Client: The target is UPF0250 protein DD827_04520 from Gammaproteobacteria, or possibly one domain of it: MTEETENCEEDTLFEFPCEFPIKVMGADQEKLSEVLREALQQHSPECVDREFTLRPSSKGRFVGITVTITATSKPQLDAIYQALSDSKEVLVAL

The starting nanobody, numbered sequentially like the target, is: QVQLVETGGGLVQPGGSLRLSCTASGFNFRIYSMTWYRQAPGKQRELVAVINRIIGFANYTDSVRGRFTISRDNTKNMVYLQMNSLKPEDTAVYYCNVDDSDSWGQGTQVTVSS

This is the structural model for those sequences.
């Protein structure tokens, strides 16, 4: 196990495995949660039960959800973000 | 400390174009998604566009899709918003942001009127 945490926020290459926060925004909290959980089930099943942190936008039309996963590869992250990008319930994925 | 400086706003006629720029500093630019928001007088700040750190995809709110293009230059720590076919409803102060942080610049005013 790497003593120093290698995380995906470093300036150089992504170094896996790393703790990676996925942030999504959408208008419908329940549907947004469902889409996010489905993407994790398909592409990061070991993290499907990770806790979602809700971030209400101040008086805005959107809600934010953050989940931190243990990312294992760039293709895994690409697959998760592609799935989120394909959903109409996800306004943005950060 | 995160600093975001927006430039490129101005007065333009409907149908016109503007290119906004955002210079970012105080954080590792390359590993974050960058966003543009706008706020019209008396309205809440709304998301306009995102350029994703992971897959390079841009996402847009429906009202600007097909008219606006977000891009980034990681070597200059800059993000851009090319705005074409501008409409009066695009009138707002435009802000860039890193992810969805609470760090905001002064914004740049875009006014679209006859």
């Amino acid at each position: 196990m790497t003593e120093e945490t290698e995380n995906c926020e470093e300036d150089t290459l992504f170094e896996f495995p790393c703790e990676f926060p996925i942030k999504v925004m959408g208008a419908d909290q329940e549907k947004l949660s469902e889409v996010l959980r489905e993407a994790l089930q398909q592409h990061s099943p070991e993290c499907v039960d990770r806790e979602f942190t809700l971030r209400p936008s101040s008086k805005g039309r959107f809600v934010g959800i953050t989940v931190t996963i243990t990312a294992t590869s760039k293709p895994q992250l690409d697959a998760i973000y592609q799935a989120l990008s394909d959903s109409k319930e996800v306004l943005v994925a950060l | 400390q995160v600093q975001l400086v927006e430039t490129g706003g101005g007065l333009v006629q409907p149908g016109g174009s503007l290119r906004l720029s955002c210079t970012a500093s105080g954080f590792n630019f390359r590993i974050y998604s960058m966003t543009w928001y706008r706020q019209a007088p008396g309205k809440q700040r709304e998301l306009v566009a995102v350029i994703n750190r992971i897959i390079g995809f841009a996402n847009y709110t429906d009202s600007v899709r097909g008219r606006f293009t977000i891009s980034r230059d990681n070597t200059k720590n800059m993000v851009y918003l090319q705005m074409n076919s501008l409409k009066p409803e695009d009138t707002a102060v435009y802000y860039c942001n890193v992810d969805d942080s609470d760090s905001w610049g002064q914004g740049t005013q875009v006014t679209v009127s006859s």

What is the site like?

Consultant: The target offers strands carrying Phe20, Lys23 and Leu91 to Leu94, a helix running through Lys74, Tyr81 and Ser85, and an N-terminal stretch including Phe14. The binder's CDR2 makes most of the starting contacts, while CDR3 aspartates pair with target Lys23 and Arg55. All structures and binding effects here are computed, not measured.

Client: The first round puts proline in place of Arg53 in CDR2 and tryptophan in place of Asp99 in CDR3. What happens?

Consultant: The pair is predicted to impair binding, and no reliable pose emerges. Arg53 lies against target Phe20 and hydrogen-bonds to the Pro21 backbone, while Asp99 pairs with Lys23. Proline cannot donate a hydrogen bond and tryptophan has no charge, so either could be responsible.

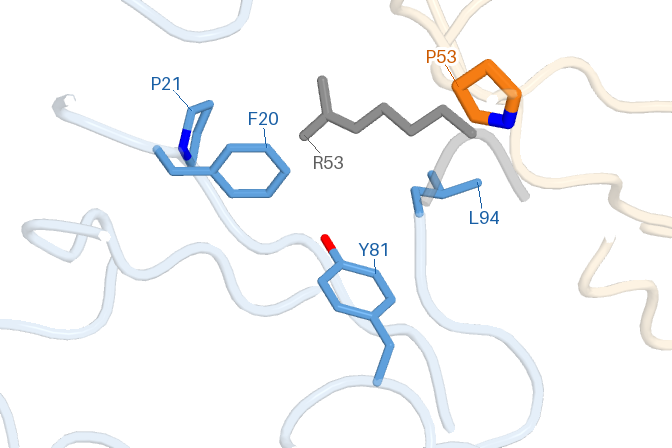
Proline in place of Arg53, overlaid on the earlier pose near Phe20 and Pro21, with the old side chain gray, the new orange and target residues blue. Here and below, any dashes link polar atoms that lie close in one sampled model; the text goes by what most predictions agree on, which may be fewer bonds.

Client: What about valine in place of Asn52, in CDR2?

Consultant: It is predicted to improve binding greatly, and becomes the incumbent. Valine keeps the contact with target Tyr81 but gives up a hydrogen bond to the Ala93 backbone. The pose shifts, with binder Ile55 gaining target Lys74 and Leu77 as Ile54 leaves Leu77 and Asp78. A compact nonpolar group probably suits this hydrophobic spot.

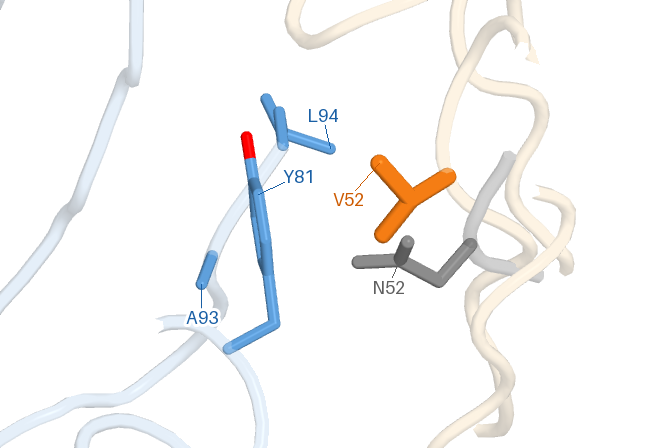
Valine in place of Asn52, beside target Tyr81, Ala93 and Leu94.

Client: And asparagine in place of Ile54, with threonine in place of Phe57?

Consultant: These CDR2 substitutions are predicted to impair binding. In a shifted pose, position 54 trades target Phe20 for Leu13, keeping Phe14. Position 57 exchanges packing along Tyr81, Gln82 and Ser85 for a hydrogen bond to Asp78, which may not repay the lost hydrophobic cover.

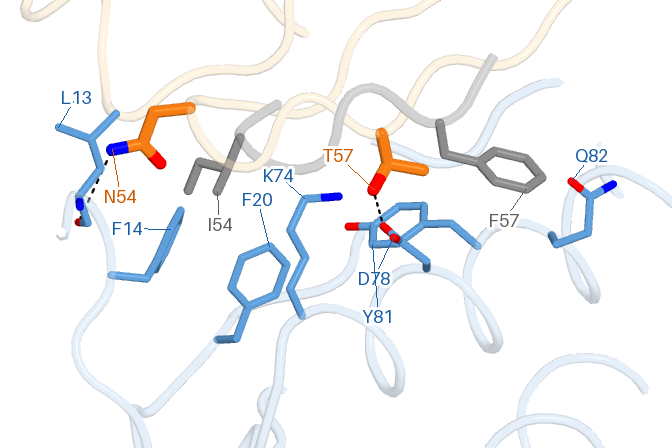
Asparagine in place of Ile54 and threonine in place of Phe57, near target Phe14, Asp78 and Tyr81.

Client: How does alanine in place of Ile31 fare alongside tryptophan in place of Ile55?

Consultant: Together they are predicted to impair binding severely. Position 31, in CDR1, has no stable contact either way. Ile55 nestles among target Phe14, Lys74, Leu77 and Tyr81; tryptophan loses Tyr81 and reaches Phe20, which binder Ile54 relinquishes. Crowding is plausible, though the substitutions are not separated here.

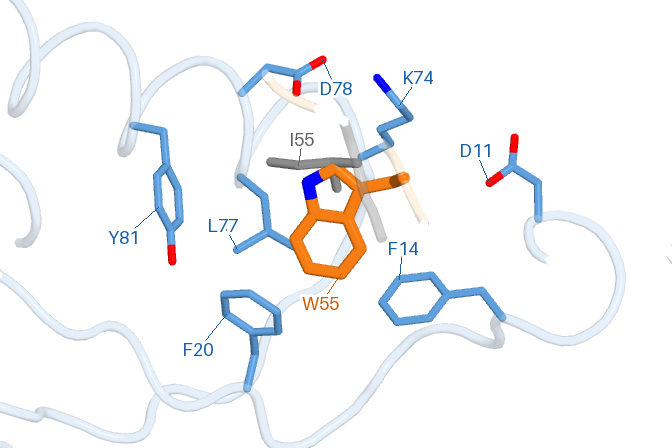
Tryptophan in place of Ile55, among target Phe14, Phe20, Leu77 and Tyr81.

Client: Does histidine in place of Phe27, in CDR1, matter?

Consultant: Predicted binding is essentially unchanged, so the incumbent stays. Neither ring holds onto the target. Binder Asp100 loses its salt bridge to target Arg55, apparently at little cost.

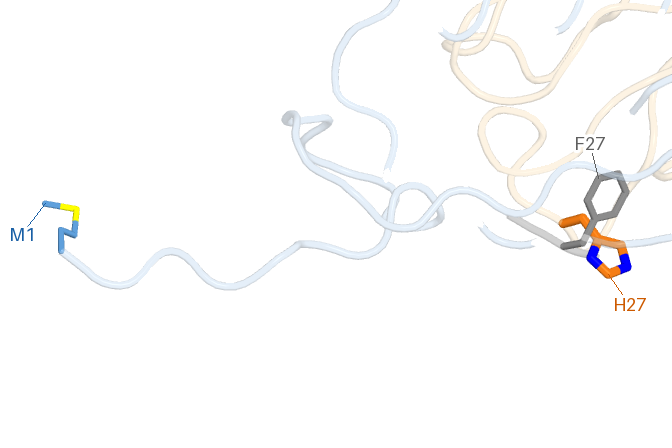
Histidine in place of Phe27, with target Met1.

Client: And next door, histidine in place of Gly26?

Consultant: Binding is predicted to stay about level, and glycine remains. Neither residue makes lasting contact with the target, which probably explains the tolerance.

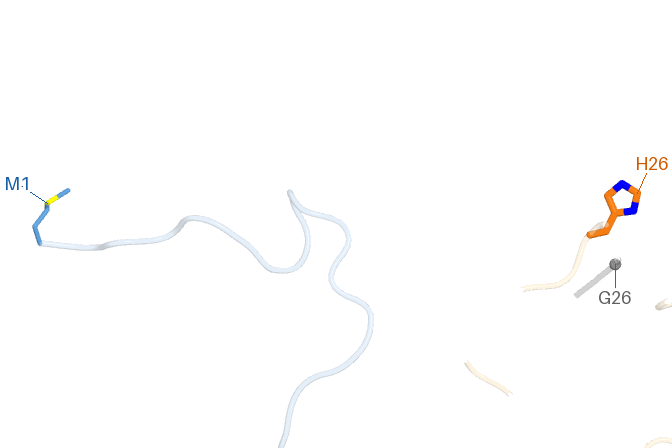
Histidine in place of Gly26, with target Met1.

Client: What does phenylalanine in place of Val52 do?

Consultant: It is predicted to impair binding sharply. Valine rests against target Tyr81, whereas the variant has no dependable pose. The space probably cannot take an aromatic ring, however hydrophobic.

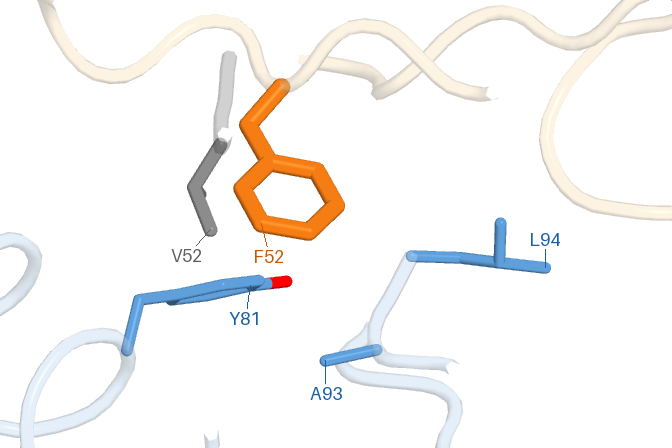
Phenylalanine in place of Val52, near target Tyr81, Ala93 and Leu94.

Client: Then serine in place of Val52, with histidine in place of Phe29?

Consultant: This too is predicted to impair binding greatly, leaving the pose uncertain. Serine offers target Tyr81 less nonpolar surface than valine. Phe29 has no regular target contact but might support CDR1, so the blame cannot be assigned.

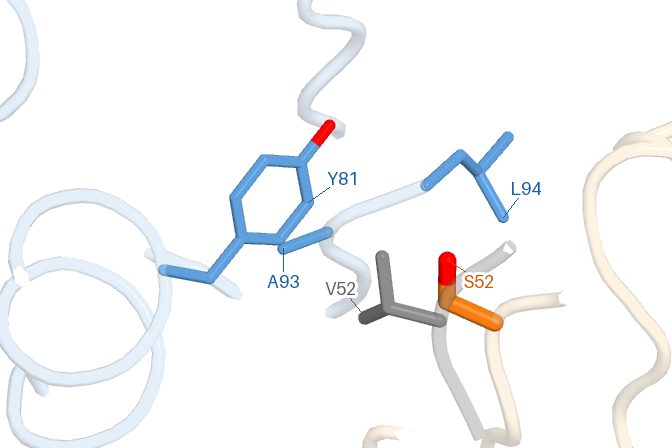
Serine in place of Val52, near target Tyr81, Ala93 and Leu94.

Client: What about threonine in place of Arg30, in CDR1?

Consultant: The prediction shows no real change in binding, so arginine stays. It leans on target Glu10, while threonine only grazes Asp11. Binder Ile31 and Ile54 pick up target Glu9 and Cys8, perhaps compensating.

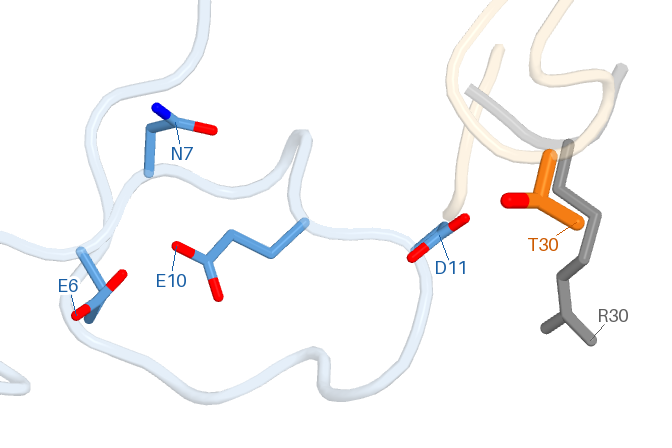
Threonine in place of Arg30, near target Glu10 and Asp11.

Client: Next comes tyrosine in place of Ile54, with proline in place of Ala58.

Consultant: The combination is predicted to improve binding and becomes the incumbent. Tyrosine keeps target Phe14 and Phe20 and adds a hydrogen bond to the Glu9 backbone. Position 58 makes no sustained contact, though proline may stiffen CDR2, so either could contribute. As the pose shifts, binder Leu47 moves from target Val92 to Met25, Arg30 bonds to the Asp11 backbone, and Asp99 releases Lys23.

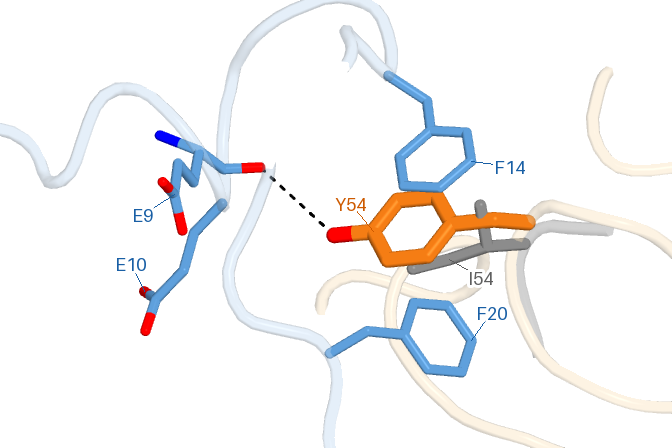
Tyrosine in place of Ile54, near target Glu9, Phe14 and Phe20.

Client: Suppose isoleucine returns in place of Tyr54, with methionine in place of Asn59?

Consultant: That is predicted to impair binding. Isoleucine retains target Phe14 and Phe20 without the Glu9 bond. Methionine, in CDR2, touches Tyr81, Ser85 and Ala93 but loses asparagine's bond to the Ala93 backbone. Either missing hydrogen bond could matter.

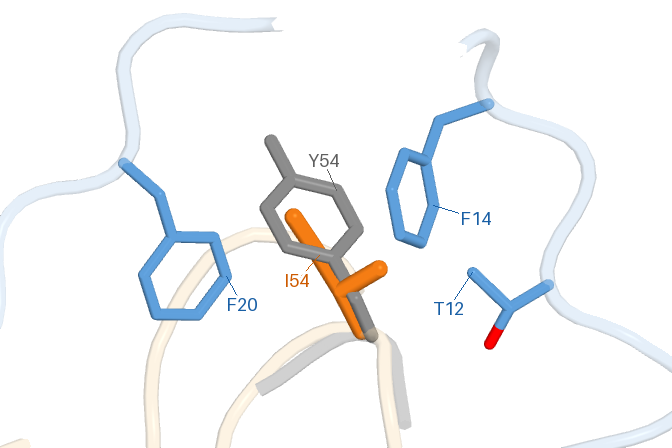
Isoleucine in place of Tyr54 near target Phe14 and Phe20, with the old binder overlaid on the new pose.

Client: How about tyrosine in place of Phe57 and histidine in place of Asp100?

Consultant: They are predicted to impair binding heavily. Tyrosine preserves the packing on the target helix and adds a hydrogen bond to Ser85. Histidine, in CDR3, still touches target Lys23 but loses the salt bridge and the Leu94 contact. The missing charge is the likelier cause, though it is not isolated.

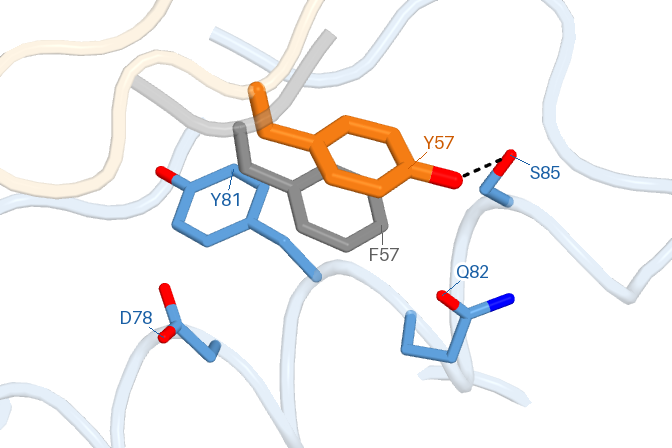
Tyrosine in place of Phe57, beside target Tyr81, Gln82 and Ser85.

Client: And asparagine in place of Ser33, in CDR1?

Consultant: Alone, it is predicted to impair binding greatly. Both residues touch target Leu94, but binder Arg30, Leu47 and Tyr54 lose target Asp11, Met25 and Phe20, respectively. The larger side chain may disturb a close fit.

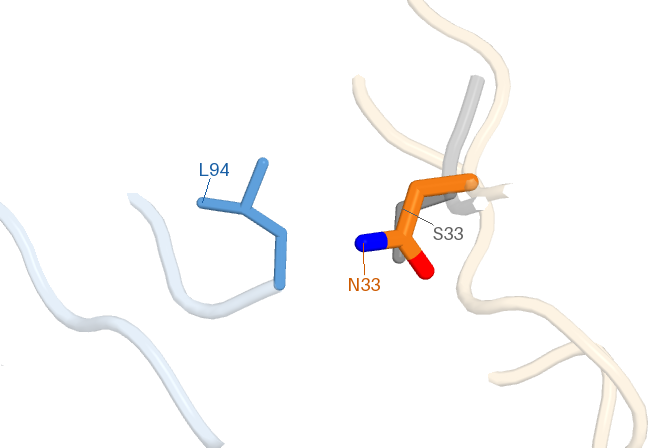
Asparagine in place of Ser33, beside target Leu94.

Client: What follows from tryptophan in place of Val50, in CDR2?

Consultant: It is predicted to impair binding substantially. Tryptophan keeps valine's contacts with target Val92 and Leu94, adding Leu91 and a bond to the Ala93 backbone. Yet the pose shifts, and binder Val52 loses Leu94 and Leu47 loses Met25. Its bulk seems to displace its neighbours.

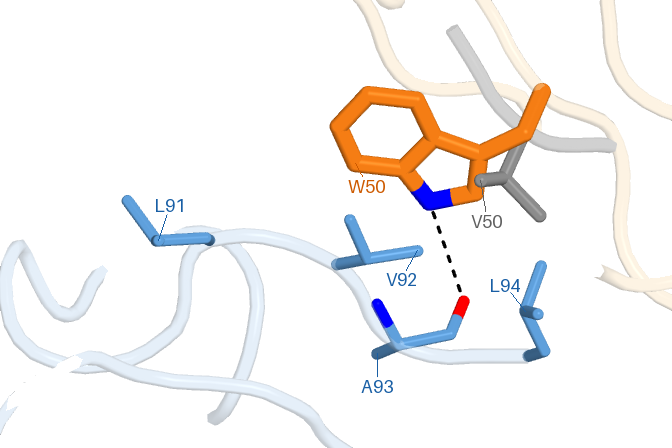
Tryptophan in place of Val50, along target Leu91 to Leu94.

Client: What of glutamate in place of Asp100?

Consultant: The substitution is predicted to impair binding. The salt bridge to target Lys23 survives, but the Leu94 contact goes, and binder Leu47 and Tyr54 lose Met25 and Phe20. Length apparently matters as well as charge.

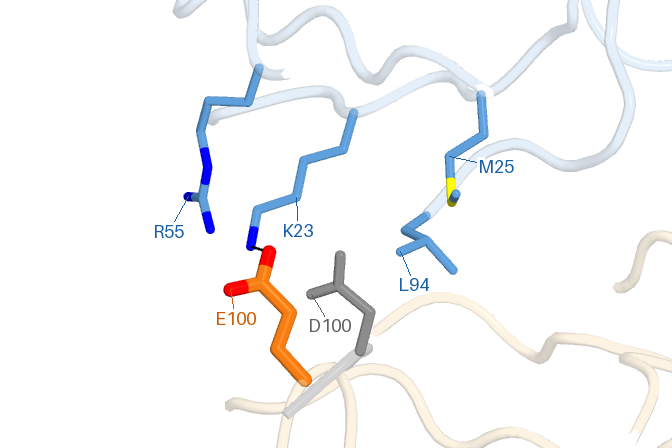
Glutamate in place of Asp100, near target Lys23 and Leu94.

Client: And lysine in place of Asn59?

Consultant: This is predicted to impair binding severely. The side chain abandons target Ala93 for hydrogen bonds to Ser85, while binder Arg53 ends up near the like-charged target Lys23. Methionine also lacks the Ala93 bond, suggesting that a short amide suits this strand edge.

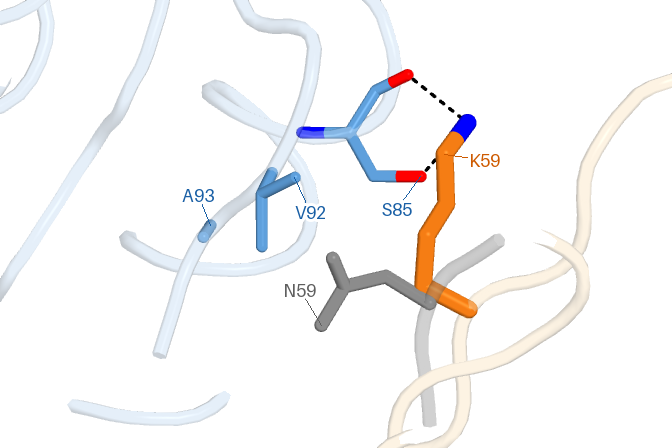
Lysine in place of Asn59, near target Ser85 and Ala93.

Client: What does alanine in place of Ile31 do by itself?

Consultant: It is predicted to improve binding, giving a new incumbent. Isoleucine only brushes target Glu10 and alanine Glu9, so direct contacts explain little. Binder Tyr54 takes over from Arg30 in bonding to the target's Asp11 backbone, while leaving Phe20. The result also points to Trp55 as the earlier problem, although the background differs.

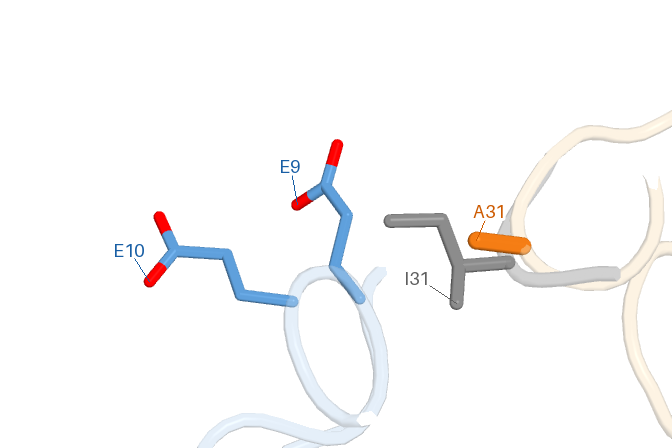
Alanine in place of Ile31, near target Glu9 and Glu10.

Client: How do threonine in place of Ser33 and isoleucine in place of Thr35 compare?

Consultant: This CDR1 pair is predicted to impair binding. Position 35 gains packing on target Leu94 as position 33 largely loses it. Binder Tyr54 drops its Asp11 bond and Leu47 leaves Met25. Added bulk at either position may unsettle the fit.

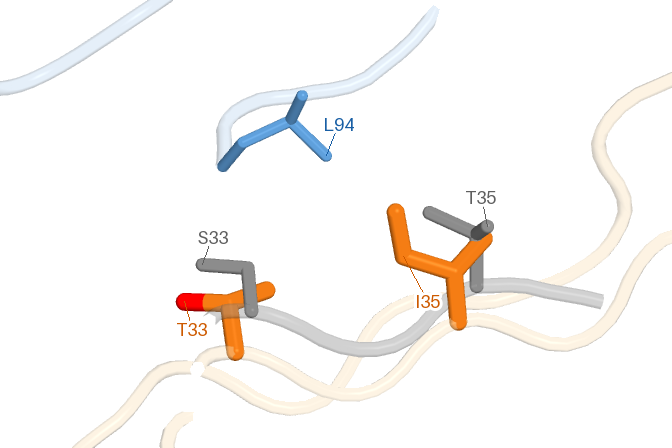
Threonine in place of Ser33 and isoleucine in place of Thr35, beside target Leu94.

Client: And aspartate in place of Ser33, with phenylalanine in place of Tyr54?

Consultant: They are predicted to impair binding greatly. Aspartate scarcely reaches target Leu94, a poor partner for a charge. Phenylalanine keeps Phe14 but loses tyrosine's backbone bonds to Cys8 and Asp11. Binder Asp100 also loses Lys23. Both substitutions could contribute.

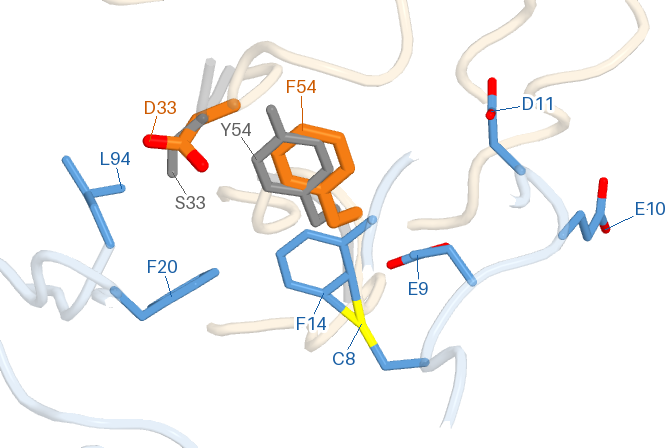
Aspartate in place of Ser33 and phenylalanine in place of Tyr54, near target Cys8, Asp11, Phe14 and Leu94.

Client: Which design is best overall?

Consultant: The incumbent carrying Ala31, Val52, Tyr54 and Pro58, which is predicted to bind far better than the start, with a confidently modelled interface: QVQLVETGGGLVQPGGSLRLSCTASGFNFRAYSMTWYRQAPGKQRELVAVIVRYIGFPNYTDSVRGRFTISRDNTKNMVYLQMNSLKPEDTAVYYCNVDDSDSWGQGTQVTVSS

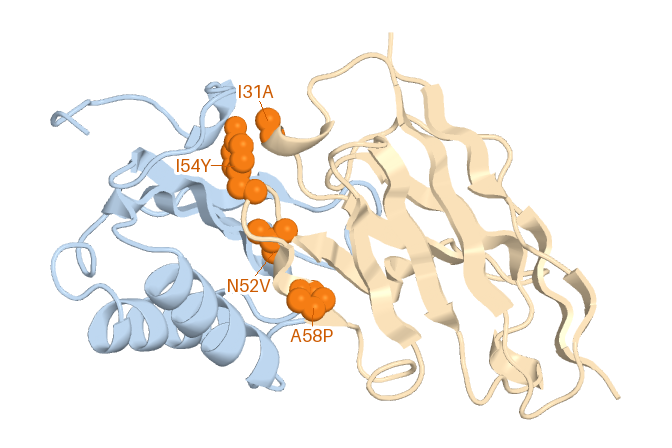
The final complex, with the target pale blue, the binder pale orange and the side chains that differ from the start as orange spheres.

Client: So what does this target want from a binder?

Consultant: The predictions favor a closely fitted, largely hydrophobic CDR2. Compact Val50 and Val52 cover target Val92, Leu94 and Tyr81, while Ile55 and Phe57 lie along the helix and Arg53 meets Phe20. Binder Tyr54 combines a ring against target Phe14 with hydrogen bonds to the N-terminal backbone.

Around that core, they favor small residues at binder positions 31 and 33, Asn59 bonding to target Ala93, and the short, acidic Asp100 facing Lys23. Framework Leu47 against target Met25 accompanies the best designs. Binder positions 26, 27 and 30 appear tolerant.

They disfavor bulky aromatics at 50, 52 and probably 55, larger side chains at 33, and longer ones at 59 or 100. An extra contact seems to be worth little if it dislodges the others.